The starting design is an 85-residue helical minibinder, modelled with its first two helices lying across a largely helical face of restriction endonuclease subunit S from the Terrabacteria group (possibly a single domain of that protein). All structures and changes in binding described here come from a prediction model, not from the lab.

Target sequence: MKPKVWEQRKLIDYLEVSSEKNRDNRFTKDDVLSVSGEYGIVNQIEFQGRSFAGASVSNYGVVENGDVVYTKSPLKSNPYGIIKTNKGIPGIVSTLYAVYKPKEITDSKFVQIYFELDSRMNSYMHPLVNKGAKNDMKVSAENALKGMVSFPKKDEQEMISLYFSNLDHLITLHQRQTDFYKKISFYYISS

Starting design: MLDEQKKALKFLRILRQLSLEFLVFFGDAANKDDDDDDDDDDDDRRRFQRRYSEFIDMLMEFMSNGDGDLPELISKLKKFLRKFR

This is the structural model for those sequences.
Amino acid sequence: MKPKVWEQRKLIDYLEVSSEKNRDNRFTKDDVLSVSGEYGIVNQIEFQGRSFAGASVSNYGVVENGDVVYTKSPLKSNPYGIIKTNKGIPGIVSTLYAVYKPKEITDSKFVQIYFELDSRMNSYMHPLVNKGAKNDMKVSAENALKGMVSFPKKDEQEMISLYFSNLDHLITLHQRQTDFYKKISFYYISS
Amino acid sequence: MLDEQKKALKFLRILRQLSLEFLVFFGDAANKDDDDDDDDDDDDRRRFQRRYSEFIDMLMEFMSNGDGDLPELISKLKKFLRKFR
């Protein structure tokens, strides 16, 4: 077993900006994805009950499985936005979002985990805010990759991301069983 | 059964949050500029590597036990994590 070594590099060594757009209209409004802090990247219509897309989605960014999405816009509890990895089927996202493709040394699921803690995200993004902008907390797609990160080698990235995936699976399973037992308890009491 | 599921759910969420916090601590310690050859930092480097190895061992044990005796696993992992606070 070799010593575990995390390397300090710019995030641009791990991710690249994607400029792929839905120009051929192979995706429709049904394929628009939302980025949720709690649920990650989800289908917009399924998650929110309706489309928020404009008249045309041809300029929307294409998001493949494994691509990373950065919202750029401040959220109430996330002043610099959030970073999520598409773990589902391909789709498209608003032109307001940045899309990144993982390089060969990168497990993009680990990228989401690395930035999931608010204190880490804020520390990373704070110095990357565009200078000279008004009171805009936005970080451009390109500037978001200029910060320093410390990542292990890809096989350790994958092991860590698998651990969190297993945790998330168990949390989902226990949540479903909790909901099931609540329904049984209501039935028992009411009969 | 419902109370046990609620407790397991709460504990798993706490474990997930503590794991994220440990990962941030670990990543920040790795970002420290110590010139790599500084002998004054050898004890810090050894403690860092030991703590990281212990965290990785905990991950491996957790994944090996999957859906096993979940209350026992949660108790073991909670005791393990208390050791690093």

Residues numbered above 100 belong to the target, and lower numbers to the binder unless stated otherwise. Helix 1 sets L9, L12, L15 and L20 against a nonpolar strip that includes F164, L167, L170 and I171, while R16 and D28 form salt bridges. Helix 2 meets the target's W6, E156, M159 and Y163. Each mutant is built on the running best and compared with it.

The first mutant combines L12→V and Y52→F. L12 rests on L170, I171 and H174, and Y52 both packs against and hydrogen-bonds to the target's W6 and E156. The model finds it far less likely to bind, and it is discarded. The shorter V12 meets only L167 and I171, while F52, lacking the hydroxyl, loses both partners and lies on I160. I56 and F62 also lose packing. Either replacement could be responsible.

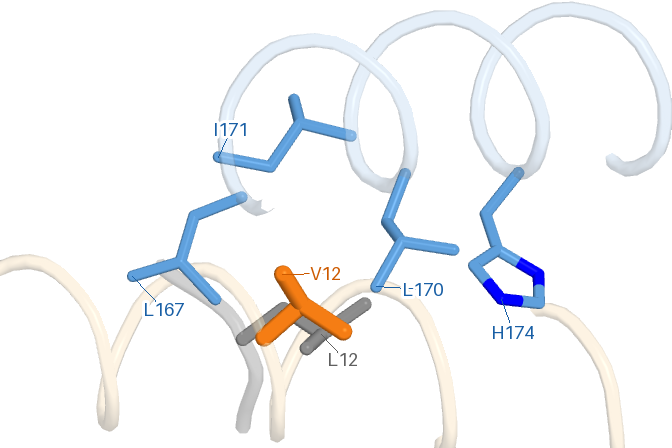
L12→V beside target L167, L170, I171 and H174, with the old side chain gray, the new one orange and the target's residues blue. In every panel, a dashed line is a polar contact in that particular model; some don't hold up in repeat predictions, and the text doesn't count them.

Next come Q5→L, R16→Q and E21→S. Q5 hydrogen-bonds to H174 and Q177, R16 forms salt bridges with E116 and D168, and E21 leans on L117. Binding is predicted to be less likely, so the starting design stays. L5 keeps only packing, Q16 trades both bridges for a hydrogen bond to D168, and S21 hardly reaches L117. Leaving two acidic residues without their positive partner is a plausible cost, though not one tested alone.

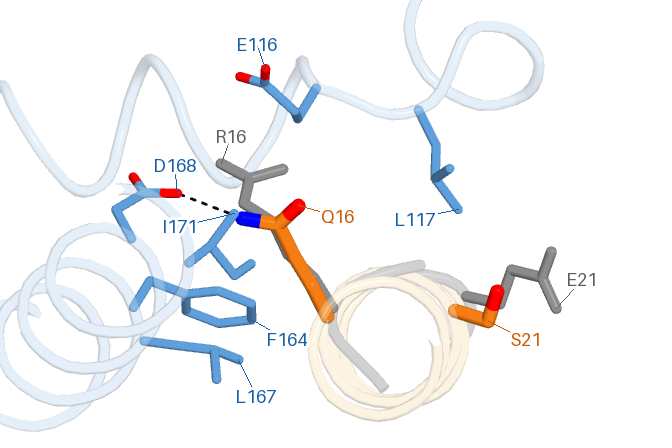
R16→Q and E21→S with target E116, L117, F164, L167, D168 and I171.

Another mutant pairs R16→Q with K6→A and F62→N. Besides the bridging arginine, this replaces a lysine that grazes T178 and K182 and a ring that covers Y163, L167 and L170. It is far less likely to bind, by the model, and is dropped. Q16 again hydrogen-bonds to D168, A6 remains marginal, and N62 makes no lasting contact. Uncovering the nonpolar strip probably adds to the loss of the salt bridges.

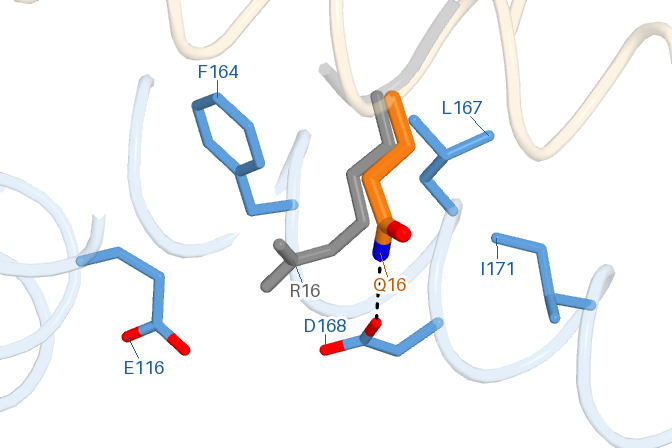
R16→Q with target E116, F164, L167, D168 and I171.

N31→Y and M60→Y replace a hydrogen-bond partner of S150 and a methionine lying on M159. Predicted binding is about the same, and neither is kept. The tyrosines settle on the target's Q8 and M1, respectively, while M63 takes up contact with M159, which may offset what is lost.

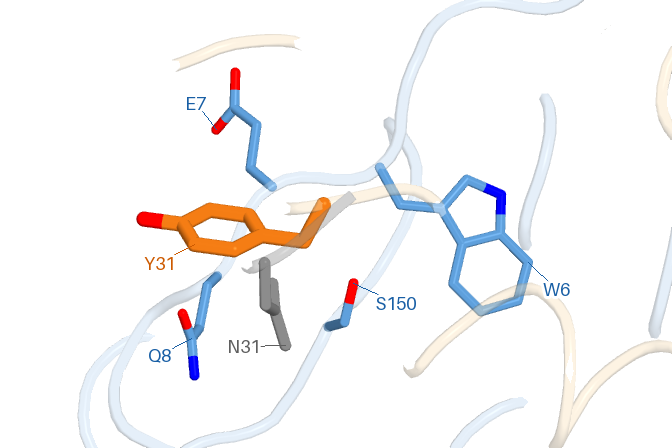
N31→Y with target W6, E7, Q8 and S150, the old binder superimposed on the new pose.

L12→Y, L20→I and N31→S alter the leucine on L170, I171 and H174, the leucine on I113, E116 and F164, and the partner of S150. The model sees little difference, and the starting design stands. Y12 keeps all of leucine's partners, I20 exchanges I113 for L117, and S31 only brushes the target. Position 12 seems to have room for a larger side chain.

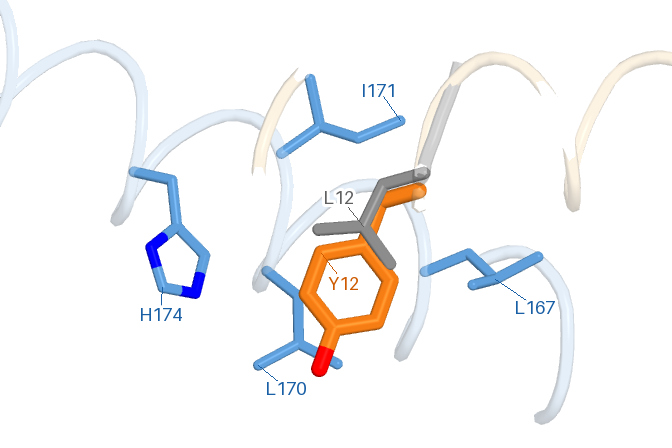
L12→Y with target L167, L170, I171 and H174.

R51→Y and G66→P change a helix 2 residue with no stable target contact and a loop glycine that skims L170. This mutant is more likely to bind, by the model, and becomes the running best with both replacements. Y51 and P66 touch no more than their predecessors, and although L23 gains packing on F164, the contacts do little to explain the result. Proline may stiffen the loop, but the two effects cannot be separated.

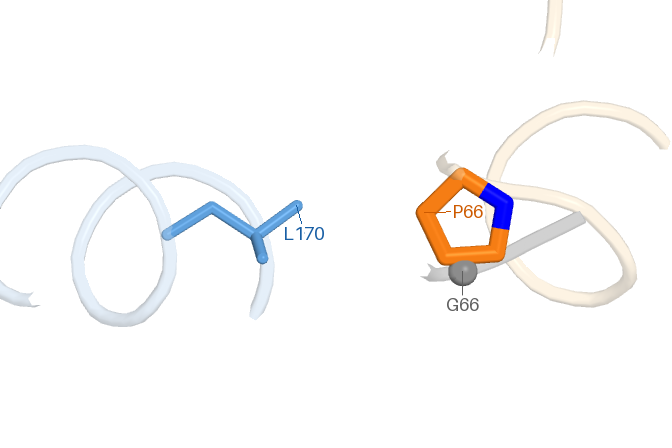
G66→P beside target L170.

On this background come Q5→N, A30→M and I56→K. Q5 hydrogen-bonds to H174 and rests on Q177 and Y181, A30 grazes S150, and I56 lies on M159. The model judges binding more likely, and all three pass into the running best. N5 hydrogen-bonds to T178 and to both the side chain and backbone of H174, while M30 stays peripheral. K56 still covers M159 and adds a salt bridge to E156, as suits a side chain with a nonpolar stem and a charged tip. The new polar contacts probably help, though no replacement can be credited alone.

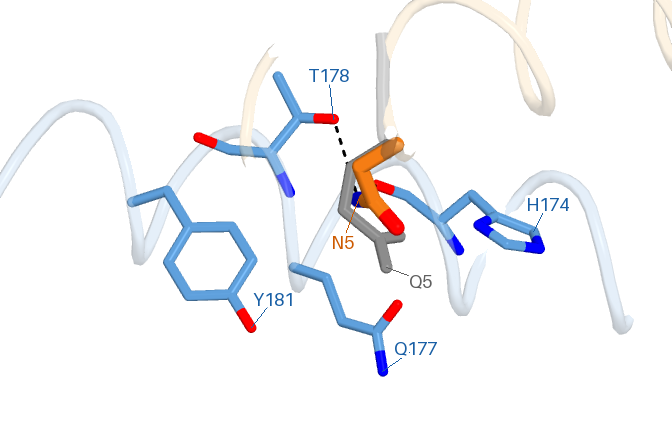
Q5→N with target H174, Q177, T178 and Y181.

R13→K and L59→I follow. R13 packs on I171 and hydrogen-bonds to Q175, and L59 sits against I160 and Y163. The mutant is about as likely to bind, by the model, and is set aside. K13 keeps I171 but loses the hydrogen bond, which thus appears dispensable, and I59 shifts from I160 to M159.

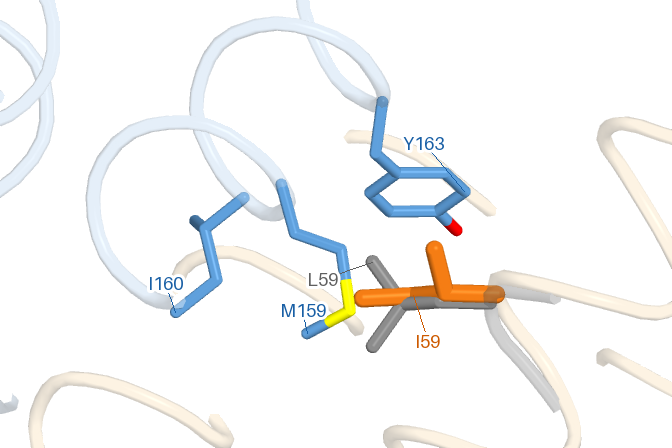
L59→I with target M159, I160 and Y163.

L2→R and N31→A act at opposite ends of helix 1, where L2 touches T178 and Y181 and N31 now rests on the target's Q8. The prediction hardly moves, nor does the running best change. R2 retains Y181 and A31 retains Q8, suggesting that these edge positions demand little.

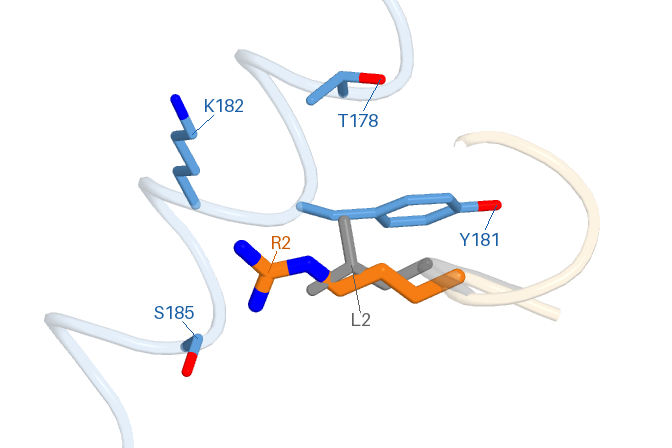
L2→R with target T178, Y181, K182 and S185.

L2→R is then joined by A8→I, which enlarges a small residue facing H174. Binding is predicted to be no more or less likely, and the pair is not adopted. R2 again holds only Y181, and I8 finds no partner beyond H174, so its extra bulk seems to add nothing.

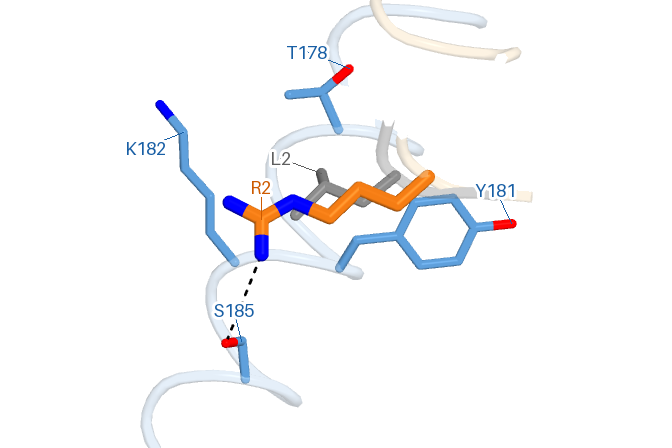
L2→R with target T178, Y181, K182 and S185.

M1→G, N31→A and L59→I change residues that lie on Y181, on the target's Q8, and on I160 and Y163, respectively. The model rates this mutant level with the running best, which stays. G1 scarcely meets Y181, A31 keeps its contact, I59 holds only Y163, and M60 leaves M159. These peripheral losses appear affordable.

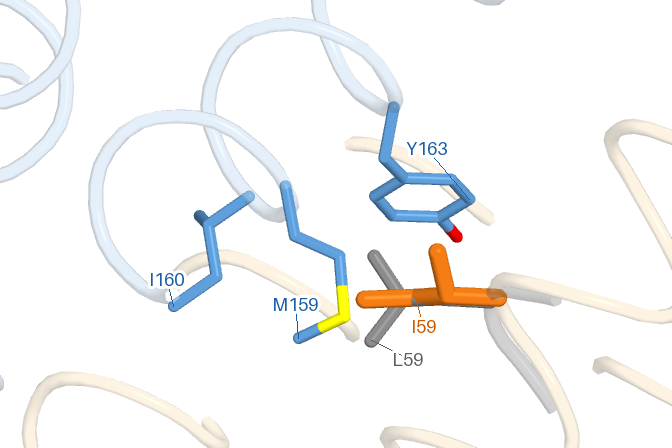
L59→I with target M159, I160 and Y163.

V24→E accompanies L59→I in the following mutant. V24 packs on L117 and R120, and its backbone hydrogen-bonds to R120. The predicted likelihood of binding is essentially unchanged, and neither replacement is retained. E24 preserves those contacts and adds hydrogen bonds to S119 and the R120 backbone, while I59 lies on M159 and Y163. The added bonds may merely repay the cost of taking glutamate partly out of water.

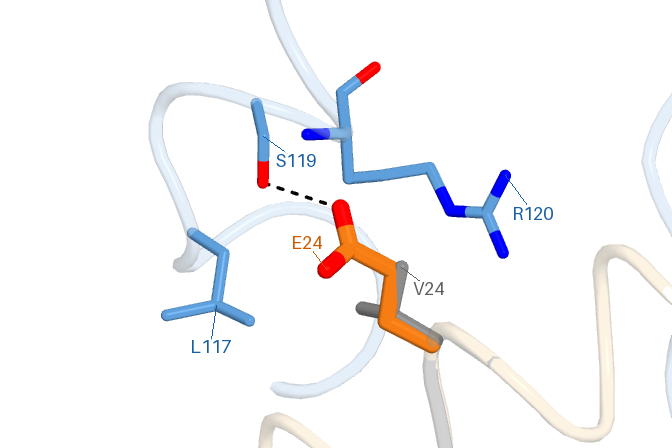
V24→E with target L117, S119 and R120.

A8→R and L15→W place larger side chains where alanine meets H174 and leucine meets L167. The mutant is less likely to bind, by the model, and is discarded. R8 and W15 keep those partners, and W15 adds a hydrogen bond to Y163. Elsewhere, some packing is gained, but N5 stops packing on H174, F26 leaves the target's V5, and Y52 loses its bond to the target's W6. The added bulk may shift how the binder sits, even though isoleucine was tolerated at position 8.

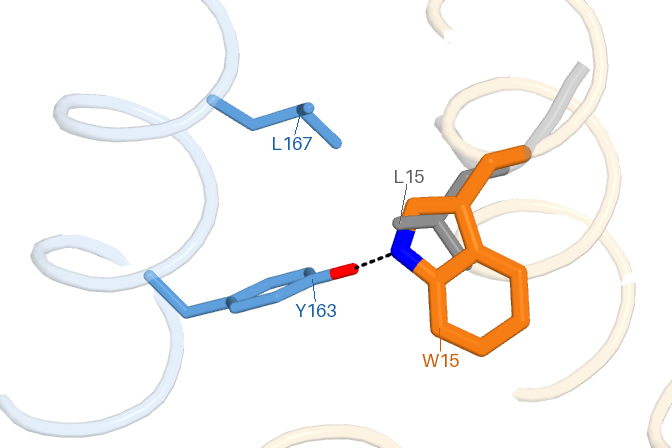
L15→W with target Y163 and L167.

L12→M is tried with L2→R and N31→A, combining the leucine on L170, I171 and H174 with the two edge positions. The model gives it much the same chance of binding, and the running best remains. M12 keeps those three partners and adds L167, R2 hydrogen-bonds to S185, and A31 is nearly out of contact. N5 loses a bond to H174, so gains and losses may cancel. Like tyrosine, methionine seems long enough to stand in for leucine here.

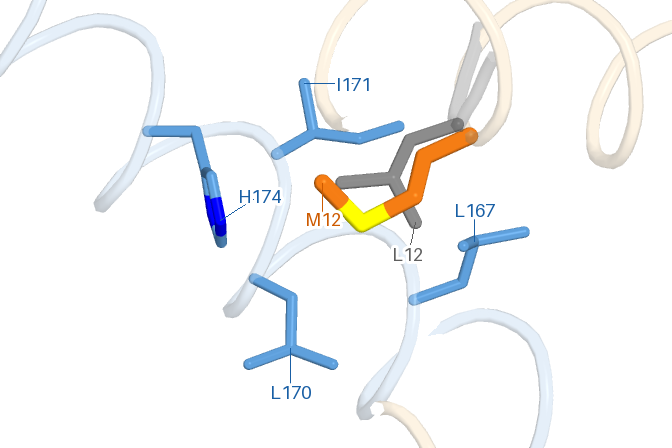
L12→M with target L167, L170, I171 and H174.

N31→A and L59→I recur with F84→L, at a helix 3 position that has no consistent target contact. Predicted binding holds steady, and nothing is carried forward. L84 also stays clear of the interface, so little effect would be expected. A31 grazes the target's Q8, and I59 again swaps I160 for M159.

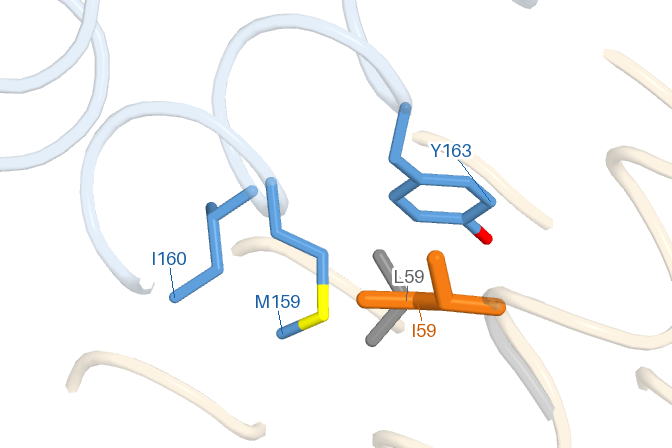
L59→I with target M159, I160 and Y163.

L2→R and L59→I together replace the leucine on T178 and Y181 and the one on I160 and Y163. Binding is about equally likely in the model, so the running best is unchanged. R2 keeps Y181, and I59 rests on M159 and Y163 as M60 withdraws. Either branched side chain apparently covers Y163 adequately.

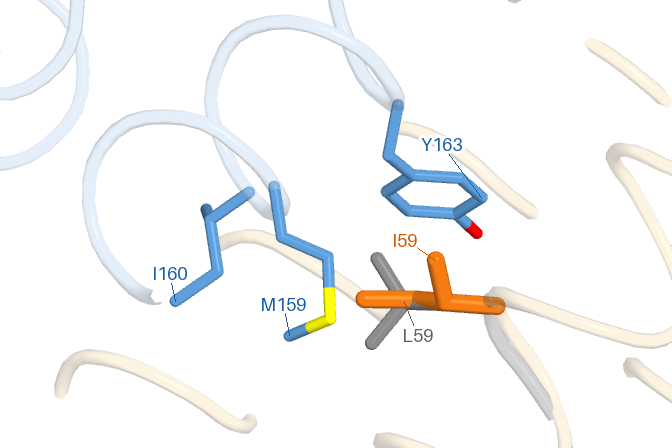
L59→I with target M159, I160 and Y163.

D42→E and Y52→I are combined with L59→I. D42 only brushes the target's K2, while Y52 packs on the target's V5, W6 and E156 and hydrogen-bonds to the latter two. By the model, this mutant is far less likely to bind, and it is rejected. Neither E42 nor I52 maintains a contact, and I59 keeps only Y163. Since L59→I is tolerated repeatedly and D42 is marginal, losing the tyrosine is the likeliest cause, consistent with the earlier drop in the mutant carrying Y52→F.

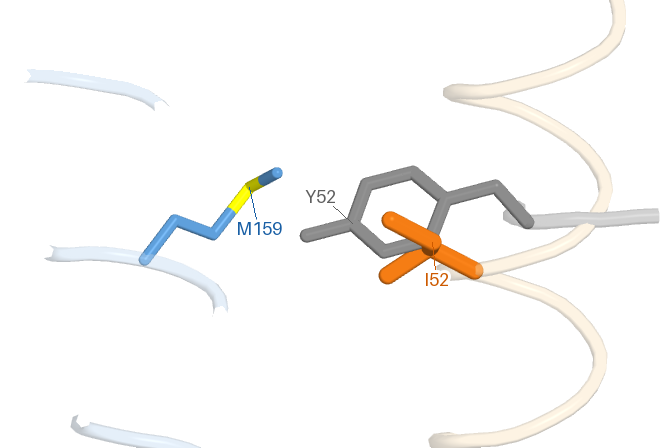
Y52→I with target M159, the old binder superimposed on the new pose.

The best design overall carries Q5→N, A30→M, R51→Y, I56→K and G66→P. It has a confidently predicted interface and is far more likely to bind, by the model, than the starting design.

Final design: MLDENKKALKFLRILRQLSLEFLVFFGDAMNKDDDDDDDDDDDDRRRFQRYYSEFKDMLMEFMSNPDGDLPELISKLKKFLRKFR

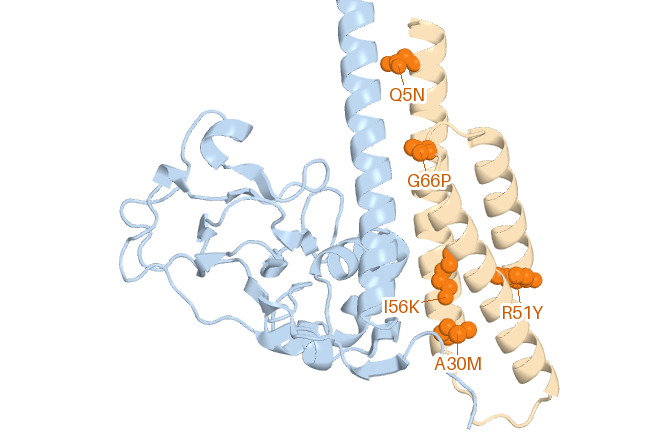
The final complex, with the target pale blue, the binder pale orange and the side chains that differ from the start as orange spheres.

Against this target, the predictions favor nonpolar cover from Y163 to I171, with polar partners along its margins. Leucine, methionine or tyrosine suits position 12, leucine or isoleucine suits 20 and 59, and phenylalanine fits 62. They favor tyrosine at 52 for the target's W6 and E156, and arginine at 16 for E116 and D168. Asparagine at 5, lysine at 56 and proline at 66 belong to favored combinations, although their separate contributions are unknown. Positions 1, 2 and 31 appear permissive. With the caveat that each was tested alongside other replacements, the predictions disfavor replacing Y52, neutralizing R16, putting a small polar residue at 62, shortening L12 to valine, and pairing arginine at 8 with tryptophan at 15.